Engineer: The target is a PsbP C-terminal domain-containing protein from rosids: MALAHDSAFKDRYLQLQSVRVRFIPTEKNDIREVGPMDEVVYDLVKHKFAAPNQVATIYDMKERVEDGRSYYTFEYGLRTPIYATTSFATVAVGNNRYYTLIVGANERRWRKVKKQLQVVADSLKILEI
The starting nanobody, numbered sequentially, is: QVQLVESGGGLVQAGDSLTLSCAASGRTFSINAMGWFRQHPGKEREFVASISRFSGRTYYADSVKGRFTISRDDVKNMVYLQMNSLKPEDTAVYYCAAATTYKGLEKPEKYDYWGQGTQVTVSS

Structure prediction before any mutation:
Amino acid sequence: MALAHDSAFKDRYLQLQSVRVRFIPTEKNDIREVGPMDEVVYDLVKHKFAAPNQVATIYDMKERVEDGRSYYTFEYGLRTPIYATTSFATVAVGNNRYYTLIVGANERRWRKVKKQLQVVADSLKILEI
Amino acid sequence: QVQLVESGGGLVQAGDSLTLSCAASGRTFSINAMGWFRQHPGKEREFVASISRFSGRTYYADSVKGRFTISRDDVKNMVYLQMNSLKPEDTAVYYCAAATTYKGLEKPEKYDYWGQGTQVTVSS
Repeated sequence: MALAHDSAFKDRYLQLQSVRVRFIPTEKNDIREVGPMDEVVYDLVKHKFAAPNQVATIYDMKERVEDGRSYYTFEYGLRTPIYATTSFATVAVGNNRYYTLIVGANERRWRKVKKQLQVVADSLKILEI
Repeated sequence: QVQLVESGGGLVQAGDSLTLSCAASGRTFSINAMGWFRQHPGKEREFVASISRFSGRTYYADSVKGRFTISRDDVKNMVYLQMNSLKPEDTAVYYCAAATTYKGLEKPEKYDYWGQGTQVTVSS
């Protein structure tokens, strides 16, 4: 299961914020086929998203269903001794792809942008092709 | 950094019910799952039940399925074990435990924090 192909979007207004979109091929039809939410989210945060020198904390996770497709959205932090970031992420499966959207900010901006970033993460919708 | 304190143990008769409580305090934001284990005299700790923090997913040992229910109150940082239809073989010291993982929760080595235990004794 590789997440090596991804798109990271940064612009001037988001230099203390980041938006990343990734997808990889899969034979699965829905994220629930990958596993239950708790295990999927834990594995992603602890084993895929966190670098070896980062401490990861999961603050929240929830499932939603839109048009018959399940989405796992979660809030997590990554911390080193000198900095910390918090992110929302949404993962889902559709069109033979795993999709991952990550939106985050450093700890100094998190409280200011959290609501907007949560809207972004909650709004991911995979359209059928 | 996390303290767990069990309460509610005691002496009851077979067929009775008992509720165990576990109060968690300290840096609980890193806790992803809570569980109950029990230790019979001369035996190793055995899994009883677990509950995941966000989904509320529960798992039970076969020996207690249908009789025991694990639940939690996130506001109070409490985890409960409702034990119904108690049998003499349920006699054990019951331990509350907390894990920073969601996998392998039936294994005691996956739990990072432990309470002191509370004795449950079920007489015939």

Analyst: Every structure and outcome here is a computational prediction, not an assay result.

Engineer: What does S55T/T101I do to the nanobody?

Analyst: It brings a large predicted loss. In CDR2, S55 hydrogen-bonds to target D38; in CDR3, T101 hydrogen-bonds to and rests against target Y42. Isoleucine lacks that hydroxyl, and threonine may crowd D38, but the candidate has no reliable pose to confirm either explanation.

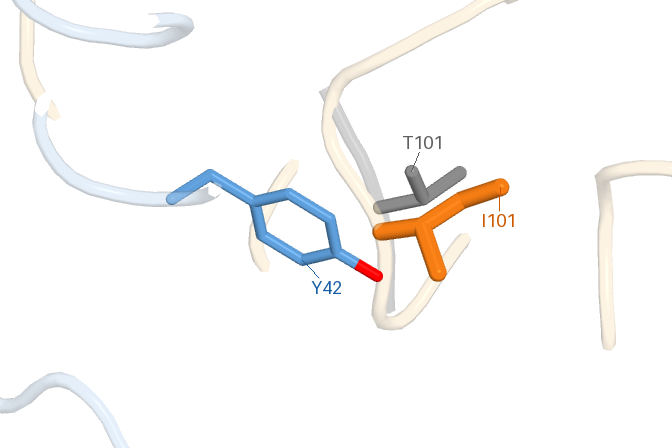
T101I overlaid on the parent pose near Y42, with old side chains gray, new ones orange and target residues blue. These views use one predicted model apiece and draw its polar contacts as dashes; the discussion ignores those that don't recur across predictions.

Engineer: And F54E/Y102V?

Analyst: Computed binding drops sharply, and the placement becomes uncertain. F54 in CDR2 lies on the target's I58–M61 strand, while Y102 in CDR3 covers target D38, Y42 and M61. Both rings go, and glutamate may be repelled by this acidic surface.

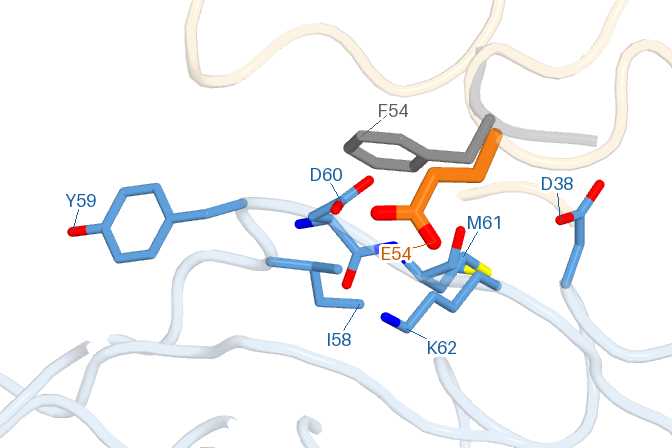
F54E overlaid on the parent pose, near target D38 and I58–K62.

Engineer: How about F29Y/R57N?

Analyst: Predicted affinity decreases greatly. F29 in CDR1 rests on target T57, and the nanobody's R57 in CDR2 on target P36. Asparagine gives up reach and positive charge, though without a dependable model, either edit could be responsible.

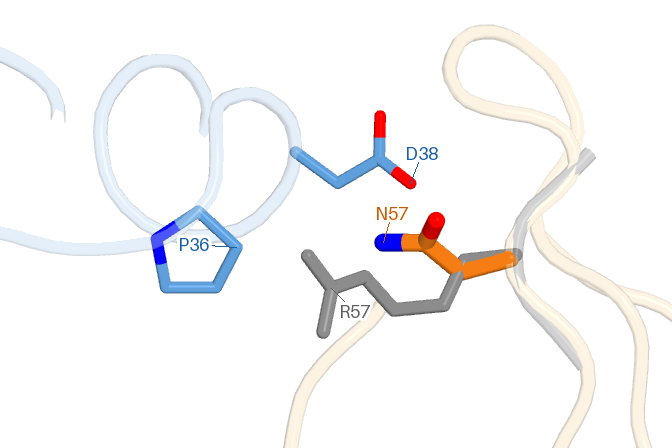
R57N overlaid on the parent pose, near target P36 and D38.

Engineer: What about F29N/Y102R?

Analyst: That is expected to hurt badly, and no clear binding mode emerges. Polar side chains replace the rings against target T57 and Y42. Arginine's charge might suit target D38, but evidently does not rescue the pair.

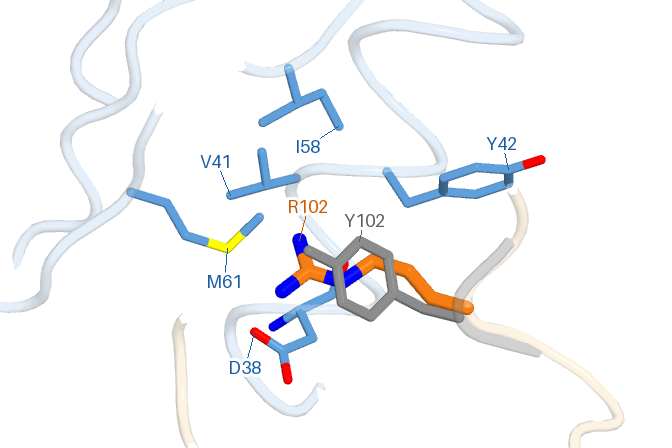
Y102R overlaid on the parent pose, among target D38, V41, Y42, I58 and M61.

Engineer: And F29M/T101P?

Analyst: Computed binding goes down. Methionine trades the ring on target T57 for a flexible chain, and proline cannot make T101's hydrogen bond to target Y42. The new contacts are uncertain, and the parent sequence remains the starting one.

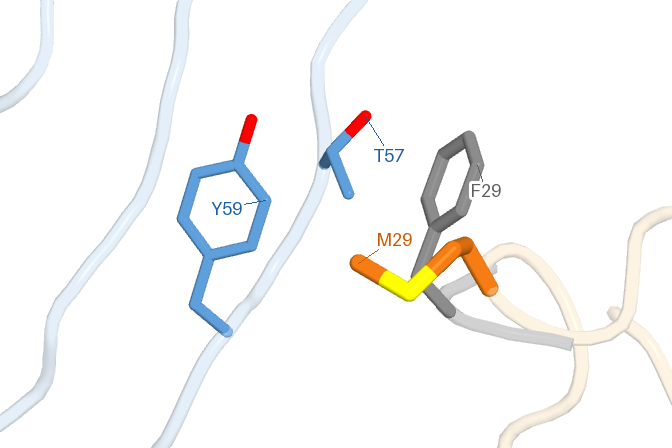
F29M beside target T57 and Y59.

Engineer: What happens with Y102P/K103R?

Analyst: There is a large predicted gain. P102 keeps contact with target D38 and Y42, trading M61 for E39. In CDR3, K103 lay against target E39 and formed a salt bridge with D43; R103 bridges to both. The nanobody's F54 gains a backbone hydrogen bond to D38, while T101 stops leaning on Y42. Proline may stiffen the loop while arginine's broad charged group spans two acids, though their contributions cannot be separated. This becomes the parent sequence.

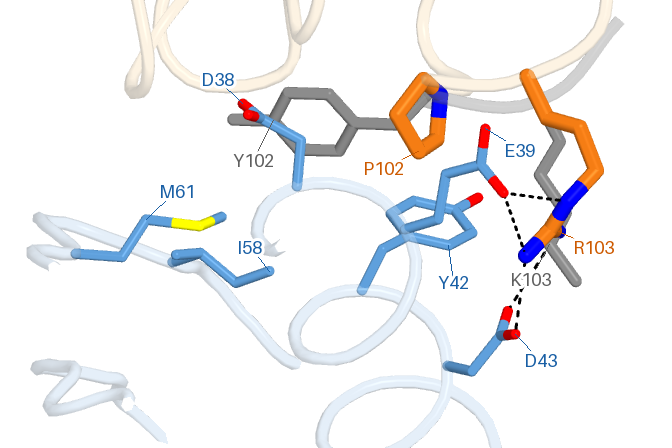
Y102P/K103R with target D38, E39, Y42, D43, I58 and M61.

Engineer: What does S52T/S55E do from there?

Analyst: It is expected to hurt considerably. In CDR2, S52 only grazed target D38, and T52 hydrogen-bonds to it. E55 touches target M37 and bonds to the M37 and D38 backbone, but puts a negative charge beside D38, where serine bonded through both backbone and side chain. The nanobody shifts, and F54 loses its backbone bond. Repulsion plausibly outweighs the new contacts.

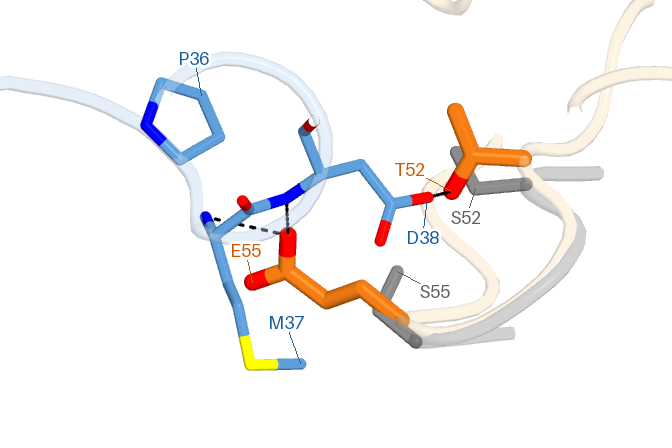
S52T/S55E near target P36, M37 and D38.

Engineer: And S55H/P102R?

Analyst: Predicted affinity falls steeply, with no trustworthy pose. Histidine may be too bulky for serine's place at target D38, and arginine removes the compact ring against target D38, E39 and Y42.

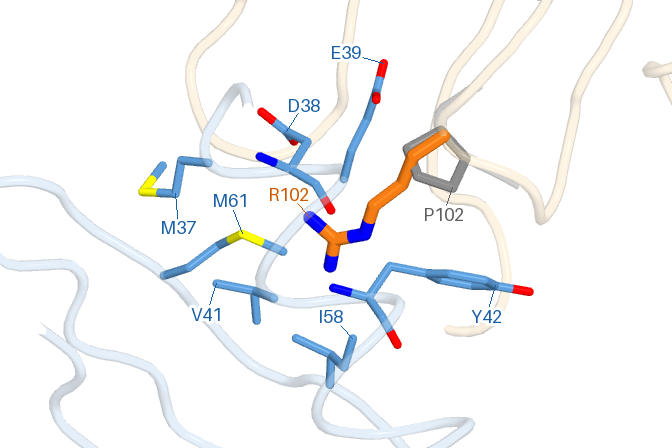
P102R overlaid on the parent pose, with target residues including D38, E39 and Y42.

Engineer: How does P102W/R103I fare?

Analyst: The predicted loss is large. Isoleucine cannot form arginine's salt bridges to target E39 and D43, and tryptophan may not fit the reshaped contact. The model is too uncertain to tell.

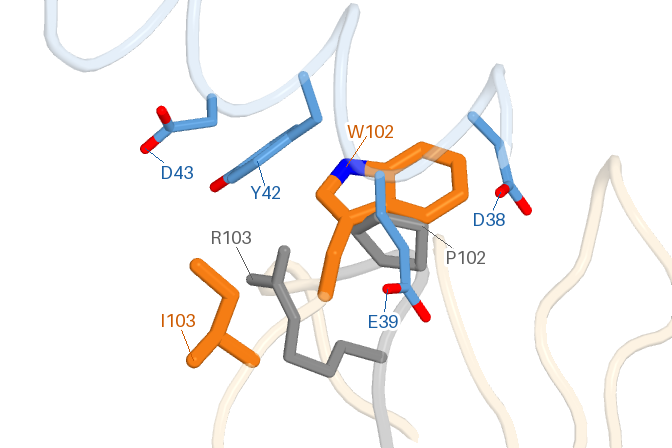
P102W/R103I beside target D38, E39, Y42 and D43.

Engineer: What about R53K/F54P?

Analyst: Computed binding goes far down. R53 in CDR2 brushed target D38, I58 and Y59; lysine holds no lasting contact. P54 leaves the I58–M61 stretch for target A56, and the nanobody moves, losing S55's backbone bond to D38. Proline also lacks the backbone NH that F54 presumably offered D38.

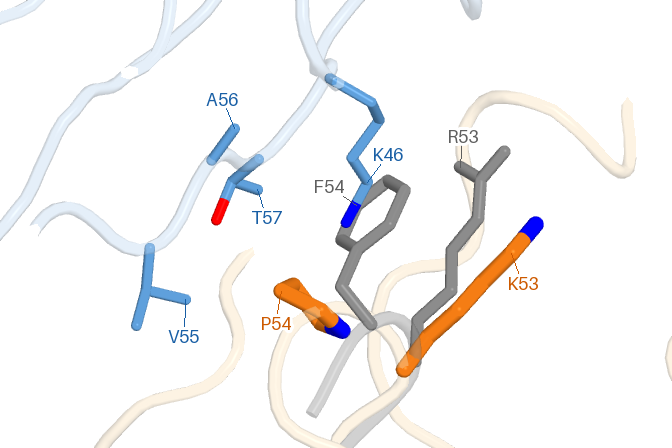
R53K/F54P near target K46 and V55–T57, with the parent overlaid on the new pose.

Engineer: And F54H/S55L?

Analyst: Predicted affinity decreases markedly, leaving the pose unresolved. Histidine offers the target strand a smaller, more polar ring, and leucine puts a hydrophobic group where serine's hydroxyl met target D38.

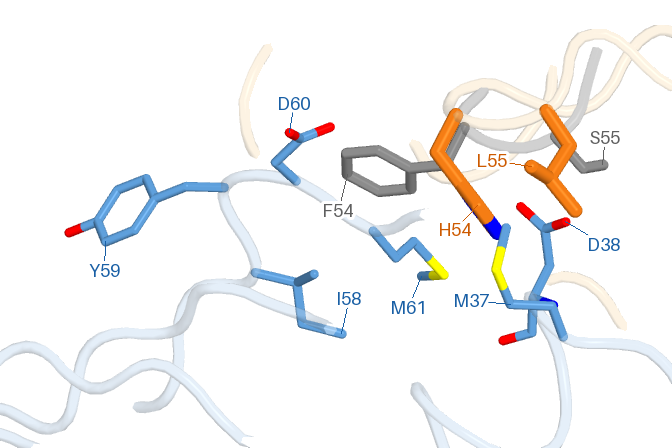
F54H/S55L overlaid on the parent pose, near target M37, D38 and I58–M61.

Engineer: What comes of N32V/R103H?

Analyst: Predicted affinity increases. N32 in CDR1 touched target Y42, whereas valine makes no persistent contact. H103 gives up the salt bridges but lies against target E39 and D43 and hydrogen-bonds to D43, while the nanobody's S52 settles against D38. A close polar fit may serve in place of charge, although the contacts do not clearly explain the gain or which edit supplies it. Both carry forward into the parent sequence.

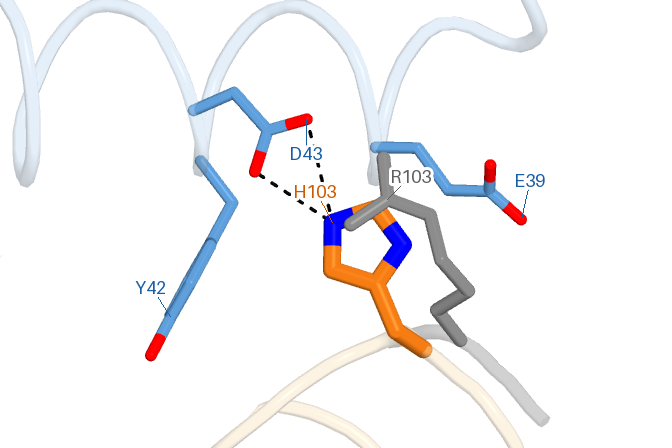
R103H beside target E39, Y42 and D43.

Engineer: How about S55N/H103L?

Analyst: Computed binding falls heavily, without a credible pose. Leucine cannot keep histidine's hydrogen bond to target D43. Asparagine is polar, but may be too long to reproduce serine's bonds to target D38.

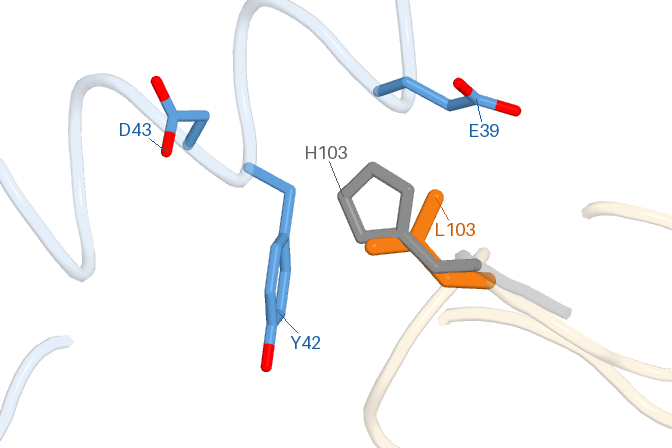
H103L beside target E39, Y42 and D43.

Engineer: And F29Y/R53Q?

Analyst: That gives a large predicted loss and no settled placement. F29 only skims target T57 and I58, and R53 skims target D38 and Y59, so these light contacts explain little. Losing positive charge near an acidic patch might contribute.

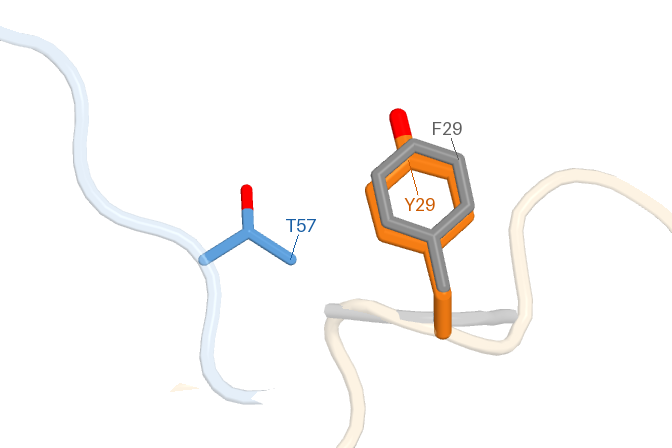
F29Y overlaid on the parent pose, near target T57.

Engineer: What does F29I/F54Y do?

Analyst: Computed binding is essentially unchanged. I29 stays at the fringe, grazing target T57, I58 and now Y59. Y54 preserves phenylalanine's strand contacts and backbone bond to target D38, and adds a hydrogen bond to the I58 backbone. Keeping a six-membered ring probably preserves the fit. The parent sequence retains F29 and F54.

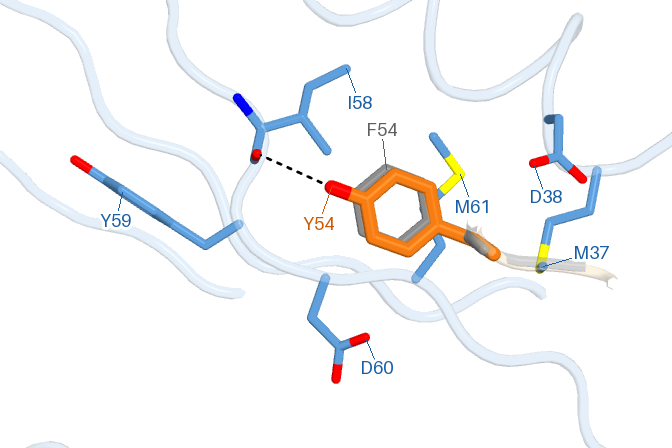
F54Y with target M37, D38 and I58–M61.

Engineer: And R53K/R57S?

Analyst: The pair is expected to hurt a great deal. K53 loses arginine's light touch on target D38 and Y59, and S57 no longer reaches target P36. The nanobody shifts, undoing S52's contact with D38 and the backbone bonds from F54 and S55. One or both arginines may help position CDR2.

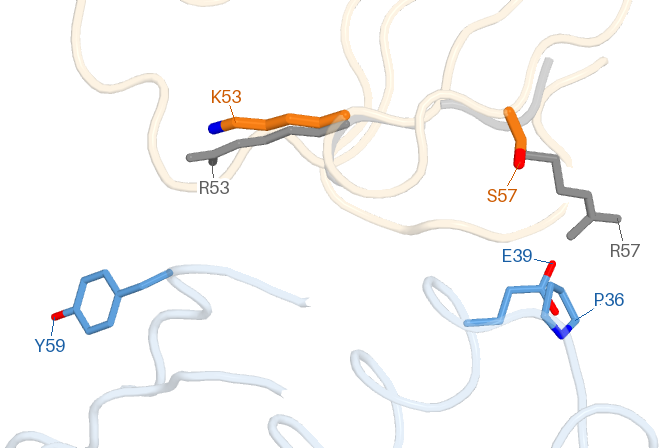
R53K/R57S near target P36, E39 and Y59.

Engineer: What about S52L/F54T?

Analyst: Predicted affinity drops substantially, and the docking is uncertain. Leucine may crowd target D38 where serine fits closely, while threonine is probably too small to cover the target strand as phenylalanine does.

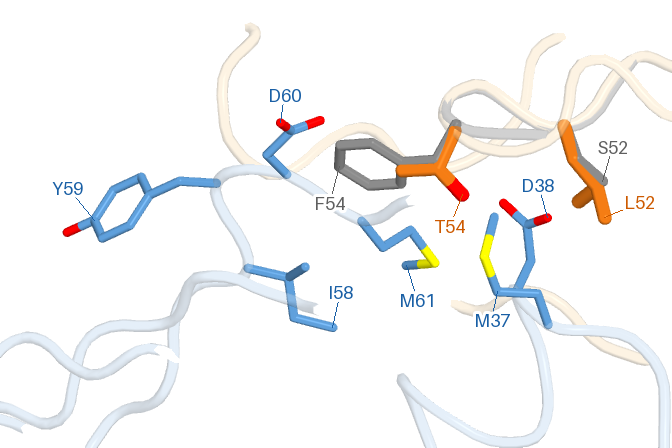
S52L/F54T overlaid on the parent pose, near target M37, D38 and I58–M61.

Engineer: And S52R/F54Q?

Analyst: Computed binding declines sharply, with no convincing pose. Arginine complements target D38 in charge but may not fit serine's space, and glutamine removes the aromatic face from target I58–M61.

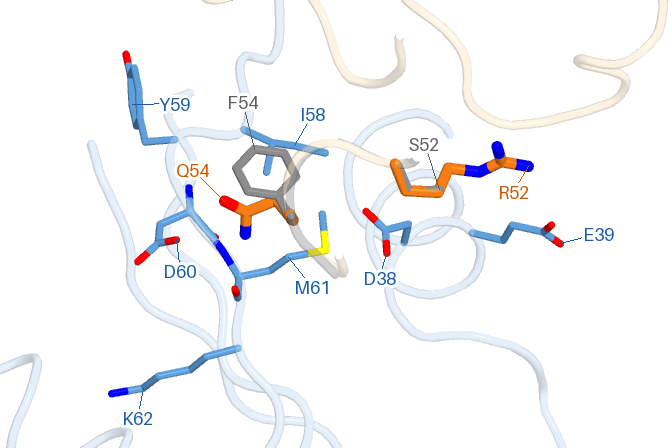
S52R/F54Q overlaid on the parent pose, near target D38, E39 and I58–K62.

Engineer: Which design comes out best overall?

Analyst: The one carrying N32V/Y102P/K103H, with a confidently modelled interface and a large predicted gain over the start: QVQLVESGGGLVQAGDSLTLSCAASGRTFSIVAMGWFRQHPGKEREFVASISRFSGRTYYADSVKGRFTISRDDVKNMVYLQMNSLKPEDTAVYYCAAATTPHGLEKPEKYDYWGQGTQVTVSS

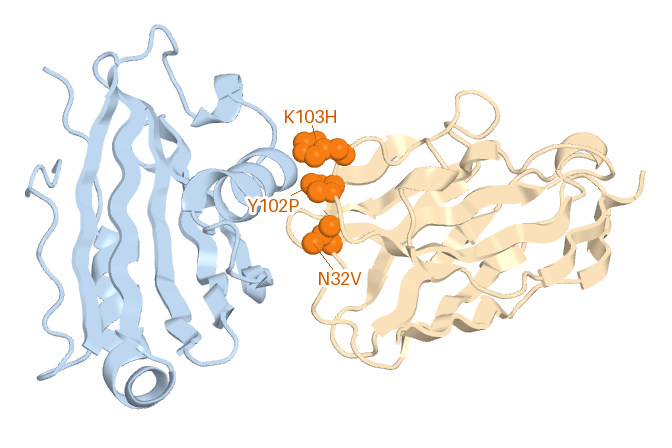
The final complex, with target pale blue, nanobody pale orange and side chains differing from the start as orange spheres.

Engineer: So what does this target want from a binder?

Analyst: The predictions favor gripping its acidic helix with CDR2 and CDR3 while covering the neighboring strand. In CDR2, that means phenylalanine or tyrosine at 54 over target I58–M61, small serines at 52 and 55 around target D38, and backbone hydrogen bonds to D38 from 54 and 55. R57 rests on target P36, and R53 seems worth keeping.

In CDR3, they favor proline at 102 against target D38, E39 and Y42, beside histidine or arginine at 103 engaging E39 and D43. The backbone of the nanobody's T100 adds a hydrogen bond to Y42.

They disfavor acidic side chains near D38, extra bulk at 52 or 55, losing the six-membered ring at 54, and aliphatic residues at 103. Because every candidate pairs two edits, these preferences remain inferences.